# Antibody Fv substitutions against a bacterial DUF1844 protein

The target was a bacterial DUF1844 domain-containing protein, or possibly one domain of it.

Target sequence: MLVSYLSTTAMFQLGLLPGPGGERISPDLANARRTIDLLGVLERKTCGNLTAEEAQLLDDVLADLRMGYVEMENRLAKKRK

Starting Fv, numbered sequentially along each chain: VH: EVQLQQSGAELVKPGASVKLSCTASGFTYKTYYSHWVKQRPEQGLEWIGRIQSGDGKTKYDPKFQGKATITADTSSNSAYLQLSSLTSEDTAVYYCSRSPPVTFLEYWGQGTLVTVSA VL: DIQMTQSPSSLSASLGGKVTITCKASQDVFIWLAWYQHKPGKGPRLLIHYADVLQPGIPSRFSGSGSGRDYSFSISNLEPEDIATYYCLQRIYLPTFGGGTKLEIK

A model of the two together, with the target as the first chain:
């Protein structure tokens, strides 16, 4: 499912999922932003064509990923190097 | 170390209201959710609702609409659960929890017992 | 409204043994699923998130797997401290716990 793929990709890019061997992957905020924006395009393009549960899923995933982006941005701004 | 400290046990009468508190220490996320979870005696866990840091937006399980009100006070690093029109079905342990964005309910309080008795 | 069906509701097993608990969701939860351990008098403890990712400090004898609607949780080499109730939780929708599994050790 495209939503599952994009949300999982954004989670990797935010540094929320471990890489192979369990190591934490460095956050990639630029690509995380692009992936989240792509989900936003998907939400707009499907507007009015989703069941209530599907619409809530996409809305909640987007809100959550956007918050995750902001939180990671804030933490990286506090840490340098 | 993150700690969520909940207010003490409550003994209340049917029809009354109660307000429970949960105060965090050592919690460094600026963007997060505060959750409340109910467990009736010998029953499973039920998610009640959450409040989002910053804008204070709430979401509730439909079962708790009109029963539960979740609020927060960022200056005291606290979240609150108010339960109204108490009945015996509200007798339970109530847990607070916090989740960073995109993650799960990772941090938990010790629970608060609410007993509704005539 | 999503339903999380957790099986079995209770288990008895021997020290050193292995148990497996399952959760089936009424809809795809896209690996946004966690497993919790809950002991009386304490808050729940997150063991596994994103279906199969162990939390830091959790022993490797705990494991999770699954995708879509079907998820499994296993404890190998059972120890006395594993006596608890275990819950799955999905959170891609409004968070919903499974019914729980009480684990007893003979």
């Amino acid at each position: 499912m495209l939503v599952s793929y994009l949300s999982t990709t954004a989670m990797f890019q935010l540094g929320l999922l471990p890489g192979p061997g369990g190591e934490r992957i460095s956050p990639d905020l630029a690509n995380a932003r692009r992936t989240i924006d792509l989900l936003g395009v998907l939400e707009r393009k499907t507007c009015g064509n989703l069941t209530a549960e599907e619409a809530q899923l996409l809305d909640d995933v987007l809100a959550d990923l956007r918050m995750g982006y902001v939180e990671m941005e804030n933490r990286l701004a506090k840490k340098r190097k | 170390e993150v700690q969520l400290q909940q207010s003490g046990a409550e003994l209340v009468k049917p029809g009354a209201s109660v307000k429970l508190s949960c105060t965090a220490s050592g919690f460094t996320y600026k963007t997060y959710y505060s959750h409340w979870v109910k467990q009736r005696p010998e029953q499973g866990l039920e998610w009640i609702g959450r409040i989002q840091s910053g804008d204070g937006k709430t979401k509730y399980d439909p079962k708790f609409q009109g029963k539960a009100t979740i609020t927060a006070d960022t200056s005291s690093n606290s979240a609150y659960l108010q339960l109204s029109s108490l009945t015996s079905e509200d007798t339970a342990v109530y847990y607070c929890s916090r989740s960073p964005p995109v993650t799960f309910l990772e941090y938990w309080g010790q629970g608060t017992l609410v007993t509704v008795s005539a | 409204d999503i339903q999380m069906t957790q099986s079995p509701s209770s288990l008895s097993a021997s020290l050193g043994g292995k148990v497996t608990i399952t959760c089936k969701a009424s809809q795809d939860v896209f690996i946004w699923l966690a497993w919790y351990q809950h002991k009386p008098g304490k808050g729940p403890r997150l063991l596994i998130h994103y279906a199969d990712v162990l939390q830091p400090g959790i022993p490797s004898r705990f494991s999770g797997s699954g995708s879509g609607r079907d998820y499994s949780f296993s404890i190998s080499n059972l120890e006395p401290e594993d006596i608890a109730t275990y819950y799955c939780l999905q959170r891609i929708y409004l968070p919903t716990f499974g019914g729980g599994t009480k684990l007893e050790i003979k």

All structures and binding outcomes here were computational predictions, and none was measured.

## Round 1

H:Val102Leu + L:Phe30Ser + L:Ile92Tyr + L:Tyr93Phe was predicted to be helpful and became the parent sequence. (H: and L: mark the antibody's heavy and light chains; target residues have no prefix.)

In CDR-H3, H:Leu102 kept valine's contacts with Met11, Leu16, Asp64 and Leu65, including a backbone hydrogen bond to Asp64, and also reached Gly68. In CDR-L1, L:Ser30 replaced ring packing against Ser4 and Leu57 with a hydrogen bond to Ser4. In CDR-L3, L:Tyr92 lay against Ser4 and Leu57, where isoleucine had touched Leu57 and Val61, and L:Phe93 stayed on Leu57. In effect, the aromatic ring covering Ser4 and Leu57 moved from one loop to another, though no single substitution could be credited.

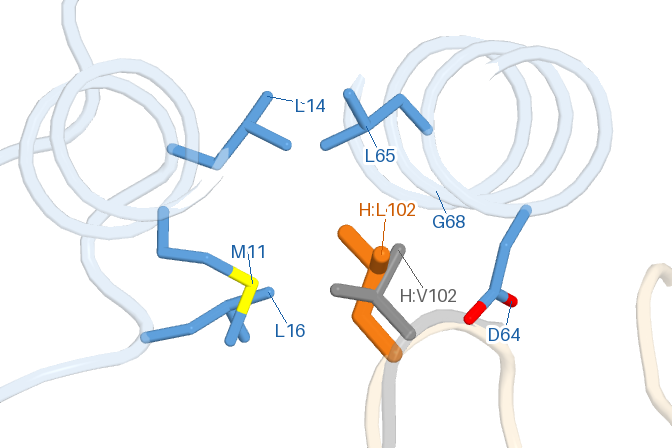
H:Val102Leu near Met11, Leu16, Asp64, Leu65 and Gly68, with the old side chain gray, the new one orange and target residues blue. Throughout, dashed lines are the polar contacts of just the one model drawn; the text follows the consensus of the predictions, so the two can differ.

## Round 2

H:Tyr29Gln + L:Trp32Phe was predicted to be harmful, so the parent sequence stayed. H:Tyr29 in CDR-H1 had rested against the helical residues Glu71 and Arg75, which glutamine only grazed. L:Phe32 still met Met11, as tryptophan had. Losing a broad ring against those long charged side chains was a plausible cause, although the smaller light-chain aromatic may also have contributed.

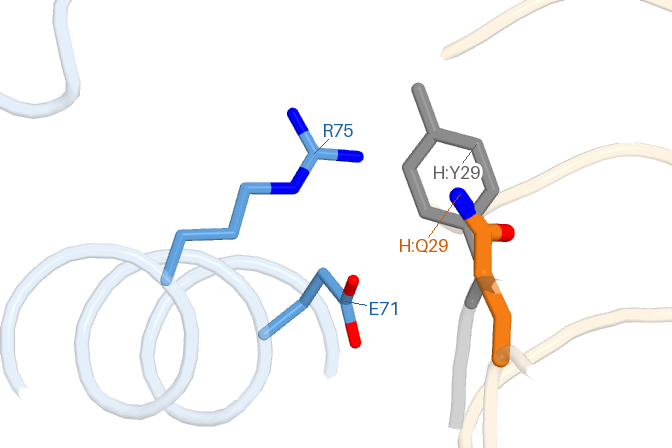
H:Tyr29Gln beside target Glu71 and Arg75.

## Round 3

The pair H:Thr31Ser + H:Thr103Ser was predicted to be helpful and was carried forward. Each substitution removed a methyl group and kept a hydroxyl. H:Ser31 retained the Met67 contact and the backbone hydrogen bond to Glu71, and now packed against Glu71, as did H:Pro101. Position H:103 had no stable target contact either way. Less bulk may have let the heavy-chain loops settle against the helix.

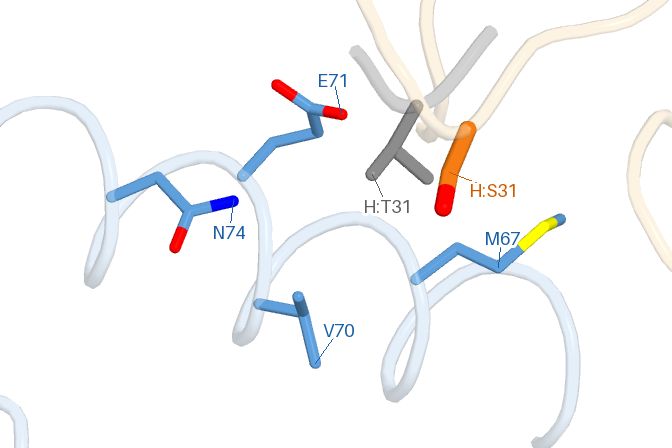
H:Thr31Ser with target Met67, Val70, Glu71 and Asn74.

## Round 4

H:Pro101Tyr + L:Trp32Val was predicted to be very harmful and was dropped. In the parent sequence, H:Pro101 of CDR-H3 sat against Met67, Gly68 and Glu71, while L:Trp32 covered Met11. The variant could not be placed reliably on the target, so its contacts were unknown. Glycine leaves a shallow hollow on a helix, which may suit compact proline better than tyrosine, but shrinking the tryptophan could also have been responsible.

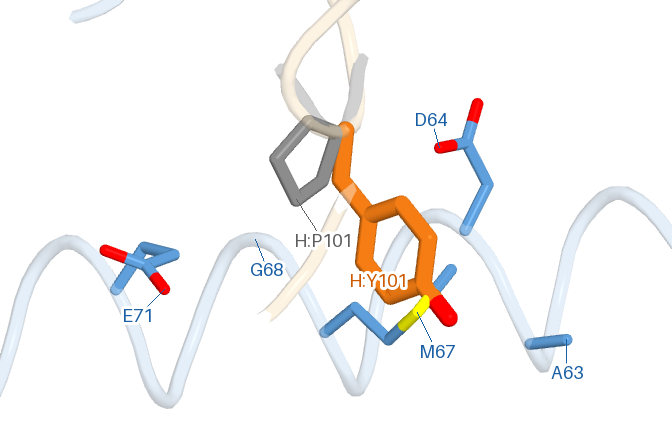
H:Pro101Tyr laid onto the parent's pose, near target Met67, Gly68 and Glu71.

## Round 5

For H:Lys57Ile + H:Leu102Phe, the predicted effect was strongly harmful, and neither substitution was kept. Isoleucine removed the salt bridge from H:Lys57 in CDR-H2 to Asp59, although H:Lys59 picked up that aspartate. H:Phe102 touched the same residues as leucine but lost the backbone hydrogen bond to Asp64. H:Ser31 and H:Tyr33 gained hydrogen bonds to the target backbone, while packing against Glu71 and Leu17 was reduced. This rearrangement suggested that the ring was too bulky for the site, though its effect could not be separated from the lost charge.

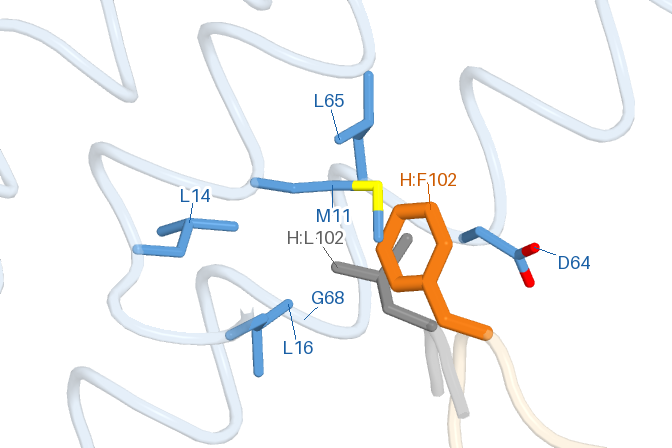
H:Leu102Phe among target Met11, Leu16, Asp64 and Leu65.

## Round 6

L:Ser30Phe + L:Tyr92Ile, which restored two starting residues, was predicted to be very harmful and was discarded. L:Phe30 packed against Met1 and Ser4, whereas serine in the parent sequence only brushed Ser4 and Thr8. However, L:Ile92 scarcely reached Leu57, on which tyrosine had rested. Across the interface, H:Lys30 and H:Ser31 lost their backbone hydrogen bonds to Glu71. The reversal supported the serine and tyrosine as a pair, perhaps because a ring covers Leu57 better from CDR-L3.

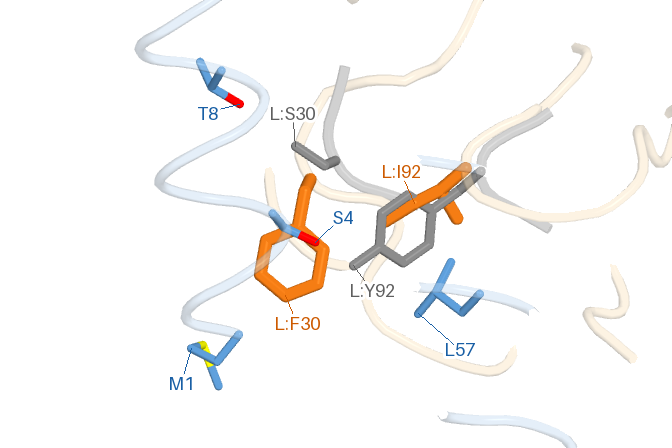
L:Ser30Phe + L:Tyr92Ile with target Met1, Ser4, Thr8 and Leu57.

## Round 7

On its own, H:Lys30Thr was predicted to be harmless but no real gain, leaving the parent sequence unchanged. Threonine kept this CDR-H1 position's backbone hydrogen bond to Glu71 and added a further hydrogen bond to the same residue. Polar groups give up bonds to water when they pair, which may explain why the extra contact brought no clear benefit.

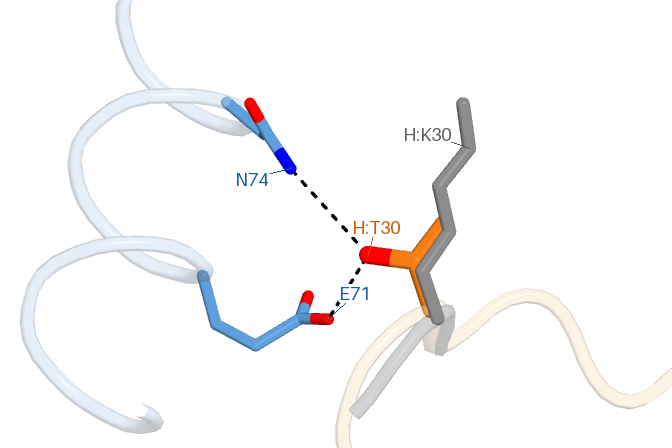
H:Lys30Thr next to target Glu71 and Asn74.

## Round 8

H:Tyr33Ser + H:Pro101Asp was predicted to be severely harmful and went no further. H:Tyr33 in CDR-H1 had hydrogen-bonded to Asp64 and lain against Asp64 and Met67, beside the patch under H:Pro101. No trustworthy arrangement of the variant complex emerged, so only chemistry could suggest a reason. Serine was probably too short to replace the ring, and aspartate would have brought negative charge close to Asp64 and Glu71.

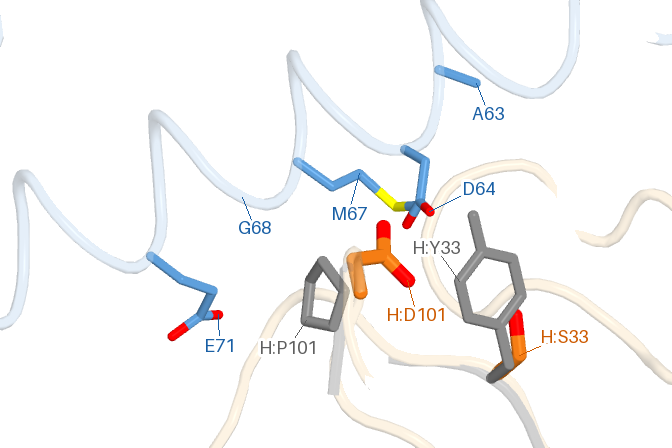
H:Tyr33Ser + H:Pro101Asp laid onto the parent's pose, near target Asp64, Met67, Gly68 and Glu71.

## Round 9

Together, H:Tyr29Asn + H:Tyr33Thr + H:Arg50Lys + L:Arg91Lys were predicted to be very harmful, and the parent sequence stood. H:Asn29 still touched Glu71, and L:Lys91 preserved the salt bridge to Asp64. H:Thr33, however, lost Asp64 and hardly met Met67, while H:Lys50 in CDR-H2 failed to keep arginine's salt bridge to Asp60. The backbone hydrogen bonds to Glu71 also disappeared, and new H:Lys59 contacts with Asp59 and Asp60 did not compensate. The shorter side chains at H:33 and H:50 seemed the likeliest causes: keeping a charge did not guarantee keeping its reach.

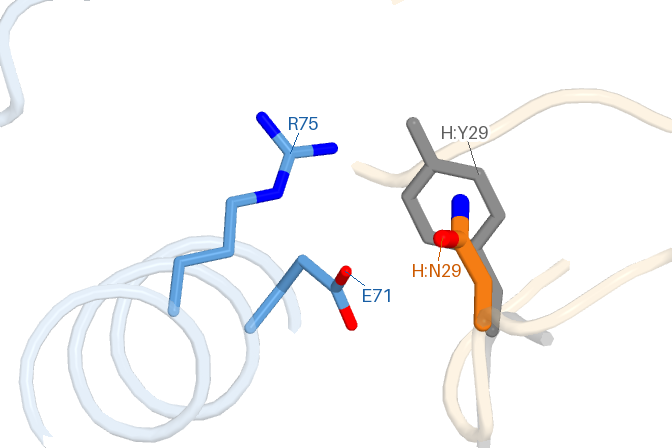
H:Tyr29Asn beside target Glu71 and Arg75.

## Round 10

The single substitution H:Tyr33Phe was predicted to be harmful and was not adopted. Phenylalanine stayed against Met67 but lost both the hydrogen bond and the packing with Asp64. Because only a hydroxyl was removed, this round isolated its value, most likely as a donor to the aspartate. Its absence may also have been part of the problem in rounds 8 and 9.

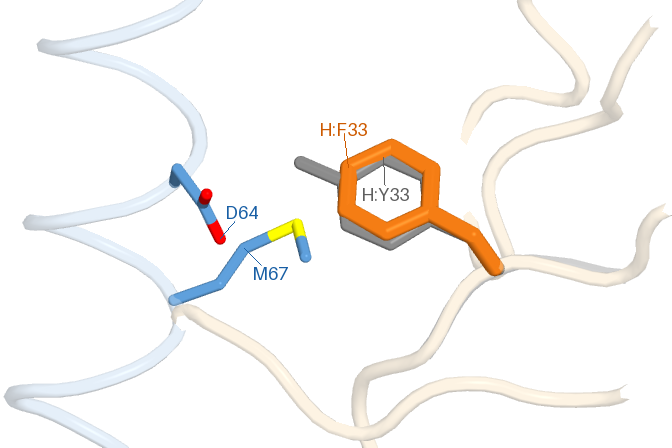
H:Tyr33Phe with target Asp64 and Met67.

## Round 11

L:Pro95Ser was predicted to be helpful and entered the parent sequence. Neither residue at this CDR-L3 position made a lasting target contact. Nearby L:Phe93, though, gained packing against Glu53 and Gln56, while H:Ser31 lost its packing against Glu71. Proline restricts the backbone, so serine may have freed the loop to lay the phenylalanine along the target helix.

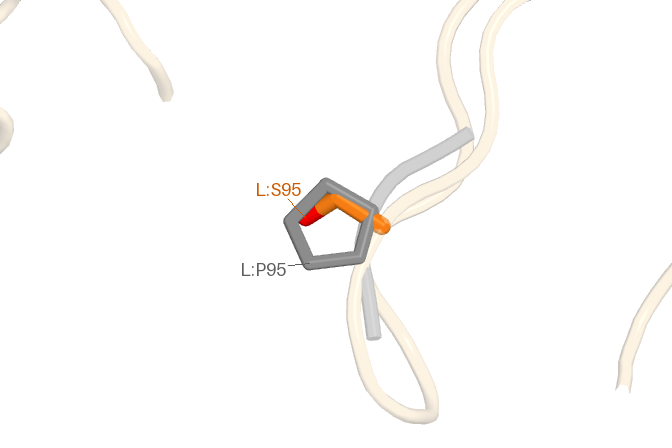
L:Pro95Ser, with no target residue close enough to draw.

## Round 12

Predicted to be helpful, H:Gln52Asn + L:Ala51Ile became the new parent sequence. The shorter H:Asn52 in CDR-H2 kept glutamine's contact with Met67, and position L:51 in CDR-L2 had no steady partner on the target before or after. Elsewhere, L:Tyr92 gained a hydrogen bond to Ser4, while Glu71 lost its backbone hydrogen bonds with H:Lys30 and H:Ser31 and its packing with H:Pro101. These contacts did not clearly explain the gain, but they suggested that those Glu71 bonds were dispensable.

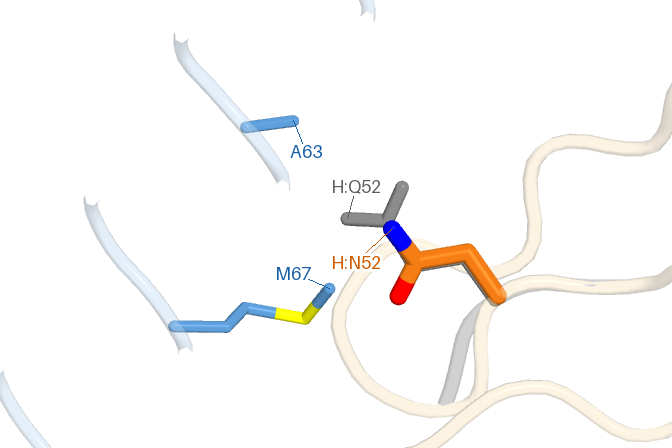
H:Gln52Asn near target Ala63 and Met67.

## Round 13

H:Lys57Asn + H:Pro101Gln was predicted to be highly harmful and was set aside. H:Lys57 had paired with Asp59, and H:Pro101 had fitted against Met67 and Gly68. The variant's position on the target was too uncertain to assign contacts. Tyrosine, aspartate and glutamine at H:101 had now all ended this way, pointing to a need for proline's compact shape or rigid backbone. Each had come with another substitution, however, and here neutral asparagine could not have preserved the salt bridge.

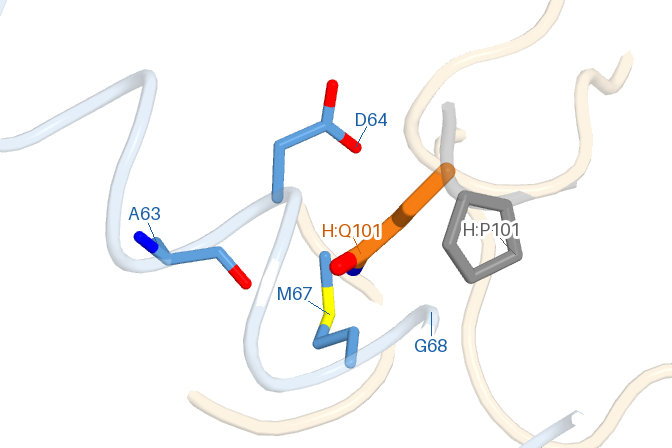
H:Pro101Gln laid onto the parent's pose, near target Ala63, Asp64, Met67 and Gly68.

## Round 14

The prediction for H:Glu106Gln + L:Gln55Glu was essentially neutral, so the parent sequence was retained. These positions, in CDR-H3 and CDR-L2, had no persistent target contact in either form. The pair moved a negative charge between chains without altering the net charge, which was consistent with so little effect.

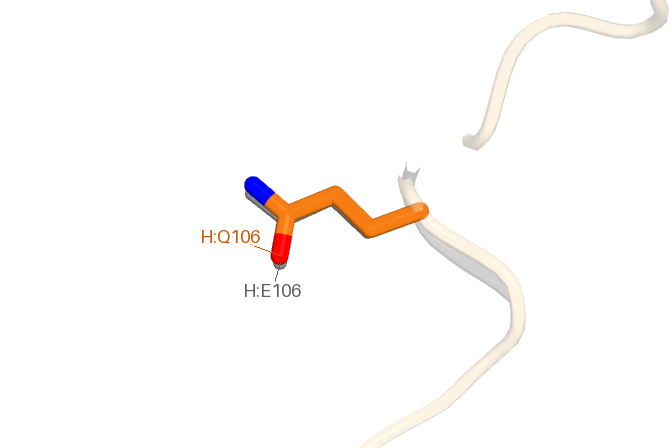
H:Glu106Gln, with no target residue within drawing distance.

## Round 15

H:Ser34Asp + L:Phe93Pro was predicted to be harmful and was not kept. L:Phe93 had spanned Glu53, Gln56 and Leu57, but proline reached only Leu57, and neighboring L:Tyr92 lost its hydrogen bond to Ser4. A smaller, more constrained residue in CDR-L3 could account for this. Position H:34 made no stable target contact in either form, although its new charge might have disturbed CDR-H1.

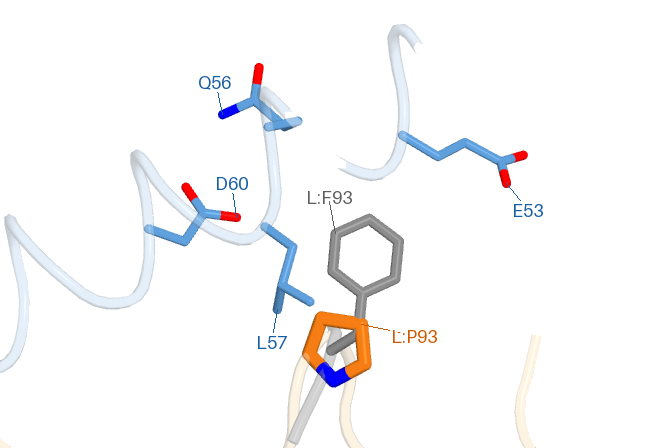
L:Phe93Pro with target Glu53, Gln56, Leu57 and Asp60.

## The resulting design

The best design was the parent sequence established in round 12, which had a confidently modelled interface and was predicted to bind far better than the start. It carried H:Thr31Ser + H:Gln52Asn + H:Val102Leu + H:Thr103Ser + L:Phe30Ser + L:Ala51Ile + L:Ile92Tyr + L:Tyr93Phe + L:Pro95Ser.

Final Fv: VH: EVQLQQSGAELVKPGASVKLSCTASGFTYKSYYSHWVKQRPEQGLEWIGRINSGDGKTKYDPKFQGKATITADTSSNSAYLQLSSLTSEDTAVYYCSRSPPLSFLEYWGQGTLVTVSA VL: DIQMTQSPSSLSASLGGKVTITCKASQDVSIWLAWYQHKPGKGPRLLIHYIDVLQPGIPSRFSGSGSGRDYSFSISNLEPEDIATYYCLQRYFLSTFGGGTKLEIK

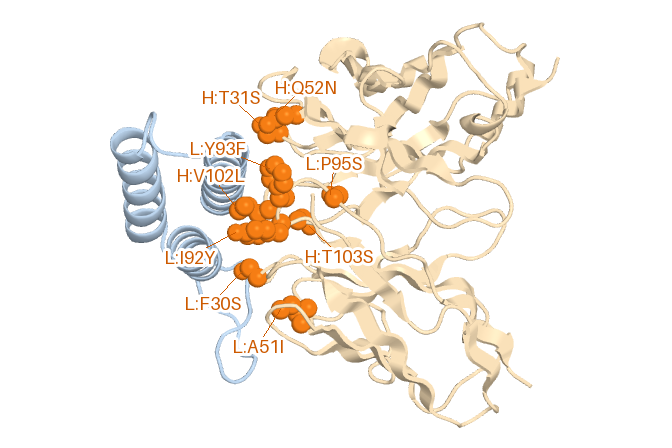
The whole final complex, with the target pale blue, the binder pale orange and side chains that differ from the start as orange spheres.

## What this target wants from a binder

The predictions favored a closely fitted nonpolar center: proline at H:101 over Met67 and Gly68, and leucine at H:102 against Met11, Leu16 and Leu65. The target's aspartates were met by the hydroxyl of H:Tyr33 and the charge of L:Arg91 at Asp64, by H:Arg50 and H:Lys59 at Asp60, and by H:Lys57 at Asp59. Of these features, only the hydroxyl was tested alone.

Around that center, the favored designs placed aromatic rings at H:29 against Glu71 and Arg75, at L:32 and L:50 against Met11, and at L:92 and L:93 against Leu57. Small serine at L:30 went well with L:Tyr92, and serine was preferred to proline at L:95 despite making no steady contact.

The predictions argued against removing the H:Tyr33 hydroxyl and, with the caution due to combined substitutions, against replacing H:Pro101, enlarging H:Leu102 to phenylalanine, shrinking the aromatics at H:29, L:32, L:92 or L:93, and shortening or neutralizing the basic residues at H:50 and H:57.